Designing an antibody Fv against a GerMN domain-containing protein

The site on this GerMN domain-containing protein from Caudoviricetes posed a problem of mixed chemistry. Its helices and loops placed hydrophobic side chains among acidic and basic ones, so a binder had to cover greasy surface without stranding nearby charges away from water.

Target sequence: MIKLENTIKVFVPVTNNDGVKVDLNPEIKAALTVIGGATTYSARGNWVDDNKLYTDNINVIQFNTMDFNKDTTRVISDLVHSIFIKAEQLAVSVEINGVLYILESTEDIKELF

Starting Fv: VH: QVQLQQSGAELMKPGASVKISCKATGYTFTNYFMAWVKQRPGHGLEWIGEIDLAKGKTNYNEKFKGKATFTADTSSNTAYMQLSSLTSEDSAVYYCARVVATLYVFIYWGQGTTLTVSS VL: DIQMTQTTSSLSASLGDRVTISCRASQDIKYFVNWYQQKPDGTVKLLIYYASHLMSGVPSRFSGSGSGTDYSLTISNLEQEDIATYFCQQYWKKPITFGGGTKLEIK

This is the structural model for those sequences.
């Protein structure tokens, strides 16, 4: 029996804000090479800005890990950085062990782990 | 497809003002900021600042406060940069670039506008 | 302000060559560096972000590397279309700053 006590969920938009599909397969592959596996499921994100409802299609990538070693934190941080850049996002959400972090810049990635 | 089309080259005299336009197509104009960048030969590139296209809020590099003024017309999807009190130091190519606030990774650029200031 | 220095302003190389363009920051920028290509017609394209991550659609012969204050862009198997000026840009601290550029020519 293998016990993986940590859960990390990365919330990945399917498209950028212009509706163009976002290809993060290189970054996901790099993370899987270190972590060993993930479960991905589709979801719909909702938020309000300036009194207007926004909706987006997302993929939630769930990683389960034994610990937060430097290799694990590095590949997750790289994936989050690439979501900001490739999907041109104002914010990226990461959930760690049931706690949601809403990162508002690439600078916030430094504080995530 | 995202496209940023800038106005044509300008030849100006010292002391004058000039207004450079950047027309955006292929996306929702007000979802983004517009940044402006100066390119002088031998001096590299300089970030001038940016404008929030939804709210009109501007942020200038301290070096360009009083020199550059950003405006936008959301009905025509066009951003503007005005340069005042022109000197030979203002001779450069000027770019607009689409950004999401705080990322400073410039994926889409205009074609550039050459400004020549000569007496 | 963080100064970005590209000491080589112009570089000549042959088709098929491996070319390395260097960029030095005045302080540690923690991989927060982008590389841009400016074609002779003035068109600017993002090649690499976060020191080593290739933008979608950029040929794999482009690569980025480095750490701390020293970063580089490498072009393997140089092609005619790679005639351009290449510049680095840091986004570790405001104001963001660019290098002076390296003009690449094919001889």
């Amino acid at each position: 029996m293998i016990k993986l006590e940590n859960t990390i969920k990365v919330f990945v938009p399917v498209t950028n804000n212009d509706g163009v599909k976002v290809d993060l397969n290189p970054e996901i592959k790099a993370a899987l090479t270190v972590i060993g596996g993930a479960t991905t499921y589709s979801a719909r994100g909702n938020w309000v800005d300036d009194n207007k409802l926004y909706t987006d299609n997302i993929n939630v990538i769930q990683f389960n890990t034994m610990d937060f070693n430097k290799d694990t934190t590095r590949v997750i941080s790289d994936l989050v950085h690439s979501i900001f850049i490739k999907a041109e996002q104002l914010a990226v959400s990461v959930e760690i062990n049931g706690v949601l972090y809403i990162l508002e810049s690439t600078e916030d990635i430094k504080e995530l782990f | 497809q995202v496209q940023l089309q800038q106005s044509g080259a300008e030849l100006m005299k010292p002391g004058a003002s000039v207004k450079i336009s950047c027309k955006a197509t292929g996306y929702t104009f007000t979802n983004y900021f517009m940044a402006w960048v100066k390119q002088r030969p031998g001096h590299g590139l300089e970030w001038i600042g940016e404008i929030d296209l939804a709210k009109g809020k501007t942020n200038y590099n301290e070096k360009f406060k009083g020199k550059a003024t950003f405006t936008a017309d959301t009905s025509s999807n066009t951003a503007y940069m005005q340069l005042s009190s022109l000197t030979s130091e203002d001779s450069a190519v000027y770019y607009c670039a689409r950004v999401v606030a705080t990322l400073y990774v410039f994926i889409y650029w205009g074609q550039g506008t050459t400004l020549t200031v000569s007496s | 302000d963080i100064q970005m220095t590209q000491t080589t302003s112009s570089l000549s190389a042959s088709l098929g060559d491996r070319v390395t363009i260097s960029c030095r920051a005045s302080q540690d920028i923690k991989y927060f560096v982008n590389w841009y290509q400016q074609k002779p017609d003035g068109t600017v394209k993002l090649l690499i972000y976060y020191a080593s991550h290739l933008m979608s659609g950029v040929p794999s012969r482009f690569s980025g590397s480095g750490s701390g204050t020293d970063y580089s862009l490498t072009i393997s198997n140089l092609e005619q279309e790679d005639i351009a000026t290449y510049f680095c840009q840091q986004y570790w601290k405001k104001p963001i700053t660019f290098g002076g550029g390296t003009k690449l020519e094919i001889k």

All structures and effects described here were computed, with designs judged at their predicted interfaces, and none was measured. HC and LC mark the binder's heavy and light chains, and residues without either label belong to the target. Numbering is sequential along each chain and follows no antibody scheme.

Round 1. HC Y32->F removed the hydroxyl from a CDR-H1 tyrosine that had hydrogen-bonded to target D18 and packed against it. Predicted affinity decreased, and the starting design was kept. The variant could not be placed reliably, but the missing hydrogen bond to the carboxylate was a plausible cause.

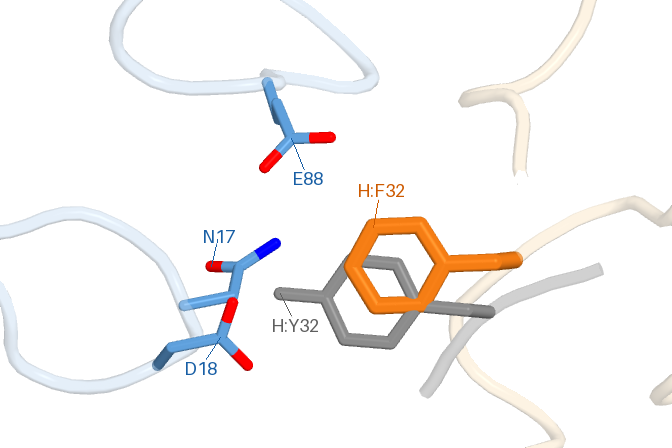
HC Y32->F near target N17, D18 and E88, with the old side chain gray, the new one orange and target residues blue. Dashes in these pictures mark polar contacts in a single prediction; some don't hold up in repeat predictions, and the text doesn't count them.

Round 2. LC Y91->P replaced a CDR-L3 tyrosine that had both packed on and hydrogen-bonded to target H81. Computed binding went up, making this the best design so far. The proline only grazed T106, while HC T28 gained a hydrogen bond to D18, HC F33 met L90, and HC R98 lost its salt bridge to D18. Proline may have stiffened the loop or let the Fv settle differently.

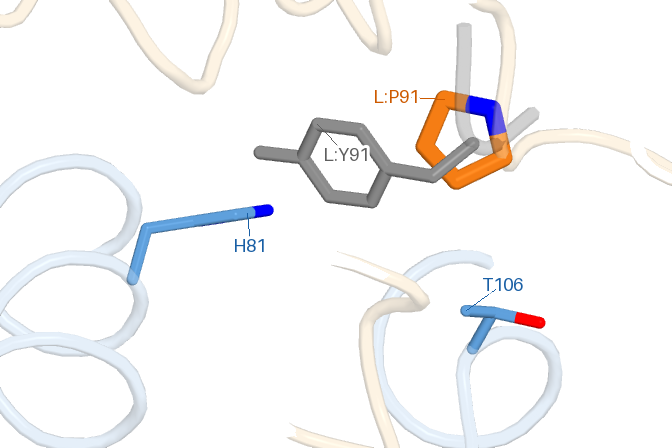
LC Y91->P with target H81 and T106.

Round 3. HC V100->R and HC V105->Y changed two CDR-H3 valines, the first resting on target F84, I85 and E88, the second on I85. Predicted affinity fell sharply, and both valines stayed. No dependable pose emerged. Large side chains with polar ends probably fitted poorly against this hydrophobic patch, though either mutation could have been responsible.

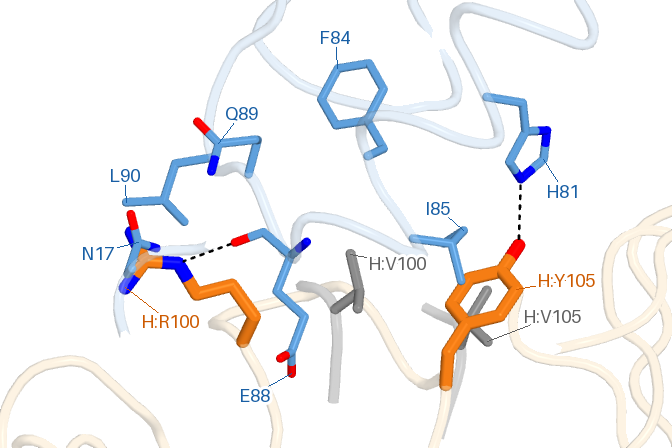
HC V100->R and HC V105->Y with target H81, F84, I85, E88 and L90.

Round 4. HC L103->S and HC V105->A shrank a leucine lying against target H81, F84 and I85, and the valine on I85. Computed binding went far down, so the pair was dropped. The model gave no trustworthy arrangement, but together the mutations likely removed too much nonpolar surface from the patch.

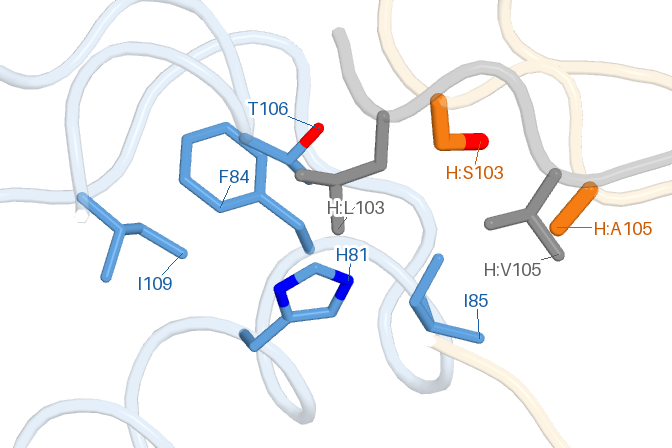
HC L103->S and HC V105->A with target H81, F84 and I85.

Round 5. HC T28->Y altered a CDR-H1 threonine that had hydrogen-bonded to target D18 through both backbone and side chain. A large decrease in predicted affinity followed, and threonine was retained. The pose was uncertain; tyrosine may have been too bulky to let the loop approach D18.

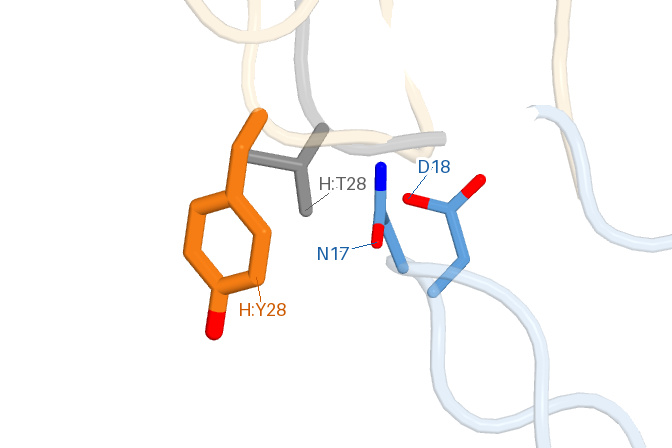
HC T28->Y with target N17 and D18.

Round 6. LC H53->N exchanged a CDR-L2 histidine that had packed against target D78. Predicted affinity increased, and the mutation was carried forward. Asparagine kept that packing and added a hydrogen bond to D78. Elsewhere, HC L103 gained contact with S105 and I109, while HC T28 and HC Y32 each lost a hydrogen bond to D18. A smaller polar side chain probably suited this spot better than the ring.

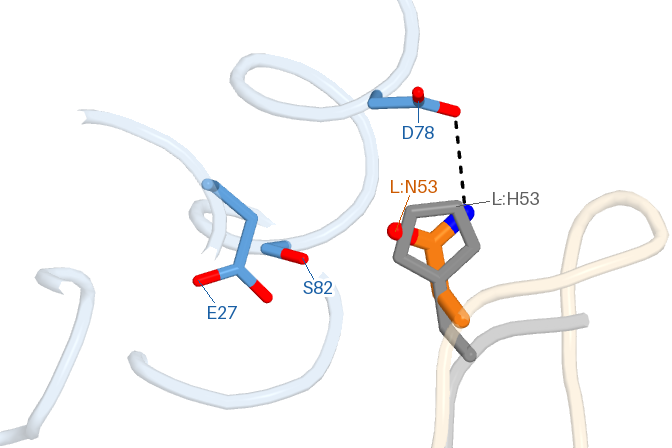
LC H53->N with target E27, D78 and S82.

Round 7. LC K93->D reversed the charge of a CDR-L3 lysine that had made no lasting contact with the target. Computed binding went up, and the aspartate joined the best design so far. It formed a salt bridge with target K110, which apparently outweighed the cost of sitting near the like charge of E107.

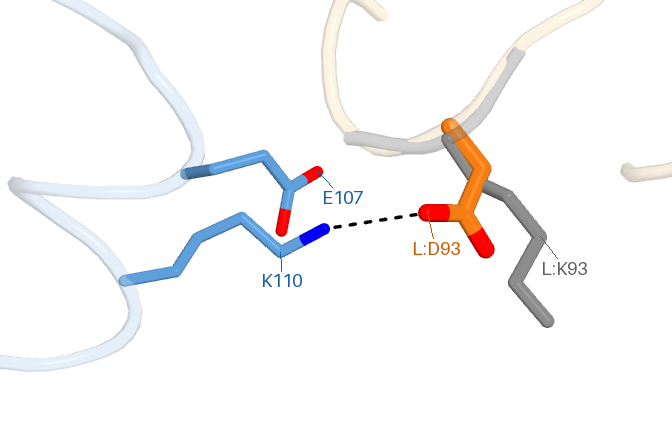
LC K93->D with target E107 and K110.

Round 8. HC N31->R lengthened a CDR-H1 residue that had leaned on target L90. Predicted affinity was essentially unchanged, so asparagine remained. Arginine kept the L90 contact and hydrogen-bonded to N17, but HC Y32 left L90 and HC V100 left I85. Gains and losses may have cancelled.

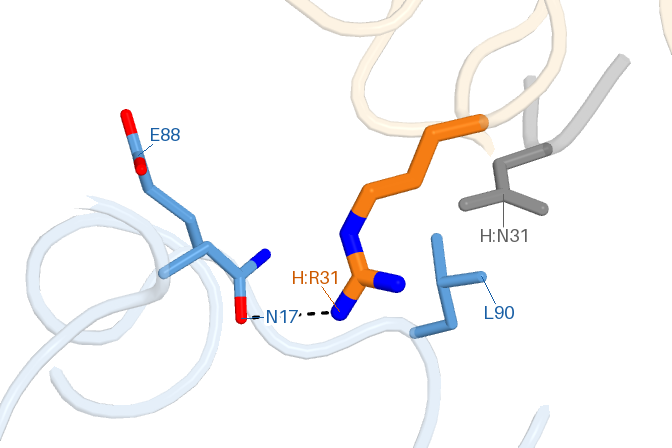
HC N31->R with target N17, E88 and L90.

Round 9. HC T102->S and HC I107->F came together in CDR-H3. The threonine had hydrogen-bonded to the backbone of target E104 and, through its own backbone, to T106; the isoleucine had packed on I85. Computed binding dropped steeply, and neither was adopted. Serine held only the T106 bond, phenylalanine scarcely reached I85, and HC Y108 lost a hydrogen bond to E88. The ring may have fitted poorly, but the pairing left the cause open.

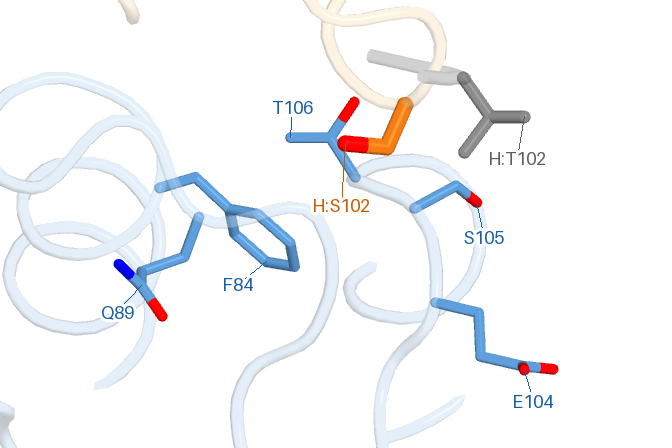
HC T102->S with target F84, E104, S105 and T106.

Round 10. LC A51->T enlarged a CDR-L2 alanine that had just brushed target R74. Predicted affinity stayed about level, and the mutation was set aside. Threonine made equally slight contact, suggesting that this position contributed little.

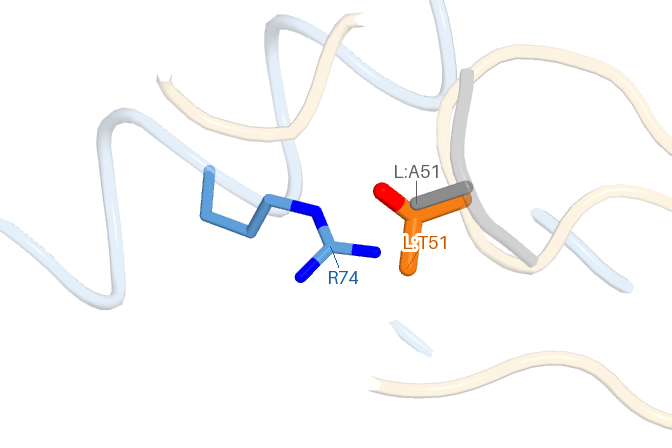
LC A51->T with target R74.

Round 11. LC N53->S shortened the asparagine that had hydrogen-bonded to target D78. Computed binding hardly moved, and asparagine stayed. Serine lost that bond and only skimmed S82, while HC T28 regained its bonds to D18. The D78 bond therefore seemed dispensable, and the gain in round 6 may have owed more to removing histidine.

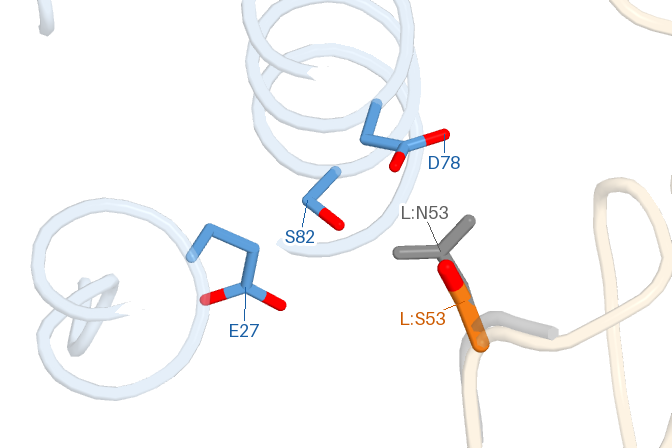
LC N53->S with target E27, D78 and S82.

Round 12. HC R98->Q neutralized the CDR-H3 arginine that had formed a salt bridge with target E88. Alongside it, LC Y49->F changed a framework tyrosine that had packed on H81, S82 and I85 and hydrogen-bonded to S82. Predicted affinity decreased, leaving the best design so far in place. Glutamine found no stable partner, and phenylalanine kept the packing and reached K86 but lacked the hydrogen bond. Either polar loss could have explained the decline.

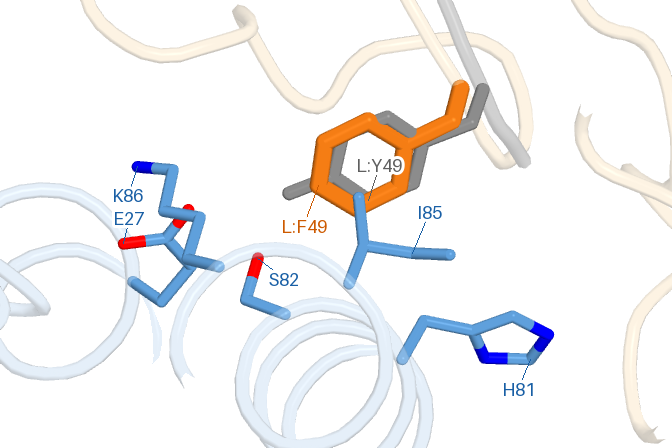
LC Y49->F with target H81, S82, I85 and K86.

Round 13. HC L103->I was paired with LC W92->Y. The leucine had touched target F84, S105 and I109, with a backbone hydrogen bond to T106; the tryptophan had packed on K110 and bonded to it through its backbone. Computed binding went up, and both mutations were kept. Isoleucine lay against H81, F84 and I85, tyrosine preserved both K110 contacts, and HC T28 and HC N31 gained hydrogen bonds to D18 and N17, respectively. Isoleucine's branching may have suited the helix face, but neither mutation was tested alone.

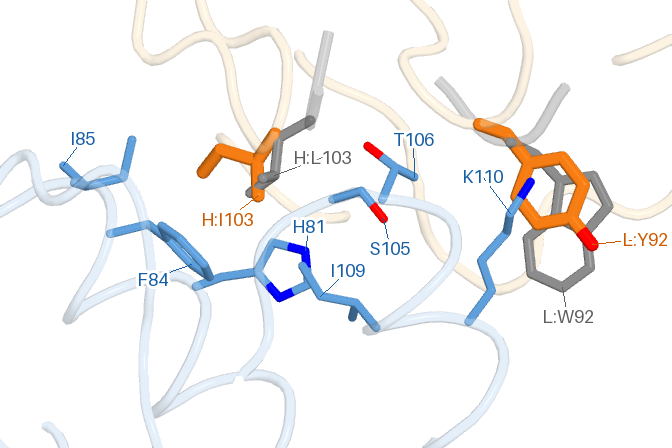
HC L103->I and LC W92->Y with target H81, F84, I85 and K110.

Round 14. HC N31->R and HC T102->S were combined. The asparagine had hydrogen-bonded to target D18 and the N17 backbone; the threonine had packed on F84, E104 and S105 and bonded to L90 and T106. Predicted affinity held roughly steady, and the pair was not kept. Arginine bonded to N17 as CDR-H1 lost its bonds to D18. Serine retained F84 packing and hydrogen bonds to the target backbone. That tolerance pointed toward HC I107->F as the problem in round 9, although the backgrounds differed.

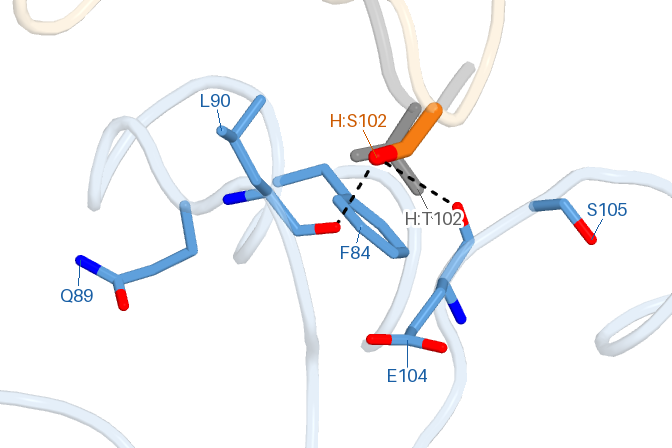
HC T102->S with target F84, L90, E104 and S105.

Round 15. HC Y27->D replaced a CDR-H1 tyrosine in marginal contact with target D18, while LC Y49->Q replaced the ring that had covered H81, S82 and I85 and bonded to S82. Computed binding went down heavily, and both tyrosines stayed. The complex could not be modelled with confidence. Repulsion from D18 and lost aromatic packing were both plausible reasons.

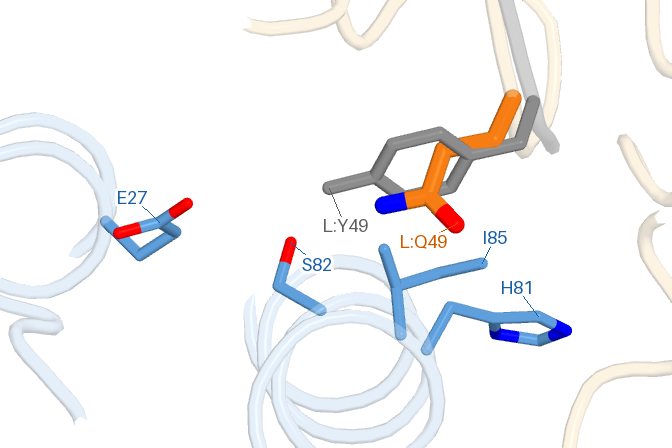
LC Y49->Q, laid onto the earlier design's pose, with target H81, S82 and I85.

Round 16. HC N31->R, on its own, replaced the asparagine that had bonded to target D18 and the N17 backbone. There was no appreciable change in predicted affinity, so asparagine was retained. Arginine and HC Y32 bonded to N17, while HC T28 and HC Y32 lost their bonds to D18. The loop seemed to trade one polar partner for another.

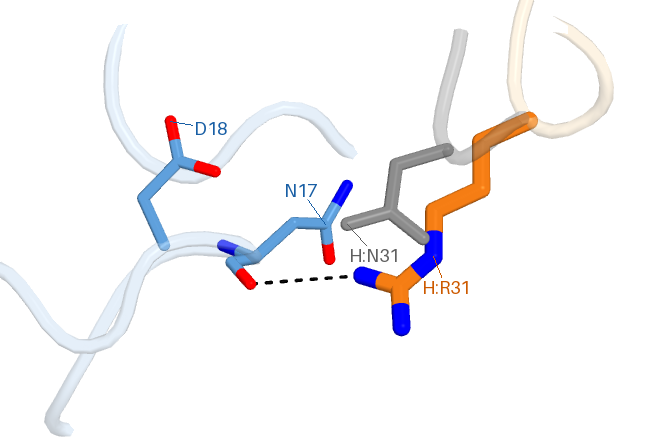
HC N31->R with target N17 and D18.

The best design overall came from round 13 and carried HC L103->I with LC Y91->P, W92->Y, H53->N and K93->D. Its predicted affinity was far above that of the start, and its interface was modelled with confidence.

Final Fv: VH: QVQLQQSGAELMKPGASVKISCKATGYTFTNYFMAWVKQRPGHGLEWIGEIDLAKGKTNYNEKFKGKATFTADTSSNTAYMQLSSLTSEDSAVYYCARVVATIYVFIYWGQGTTLTVSS VL: DIQMTQTTSSLSASLGDRVTISCRASQDIKYFVNWYQQKPDGTVKLLIYYASNLMSGVPSRFSGSGSGTDYSLTISNLEQEDIATYFCQQPYDKPITFGGGTKLEIK

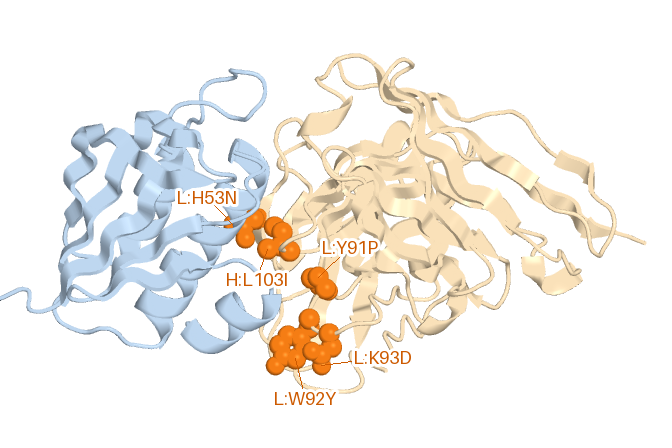
The whole final complex, with the target pale blue, the binder pale orange and side chains that differ from the start as orange spheres.

For this target, the predictions favored covering H81, F84 and I85 with medium aliphatic side chains at HC 100, 103, 105 and 107, flanked by tyrosine at LC 49 and proline at LC 91. HC 102 accepted threonine or serine for bonding to the target backbone. Around that core, they favored HC T28 and HC Y32 at D18, arginine at HC 98 facing E88, a small polar residue at LC 53 near D78, and an aromatic at LC 92 with aspartate at LC 93 against K110. Changes at HC 31 and LC 51 offered little. They disfavored a bulky HC 28, losing the HC Y32 hydroxyl, and enlarging or trimming the CDR-H3 aliphatics. The last of these, like the preferences at HC 98 and LC 49, rested on paired mutations.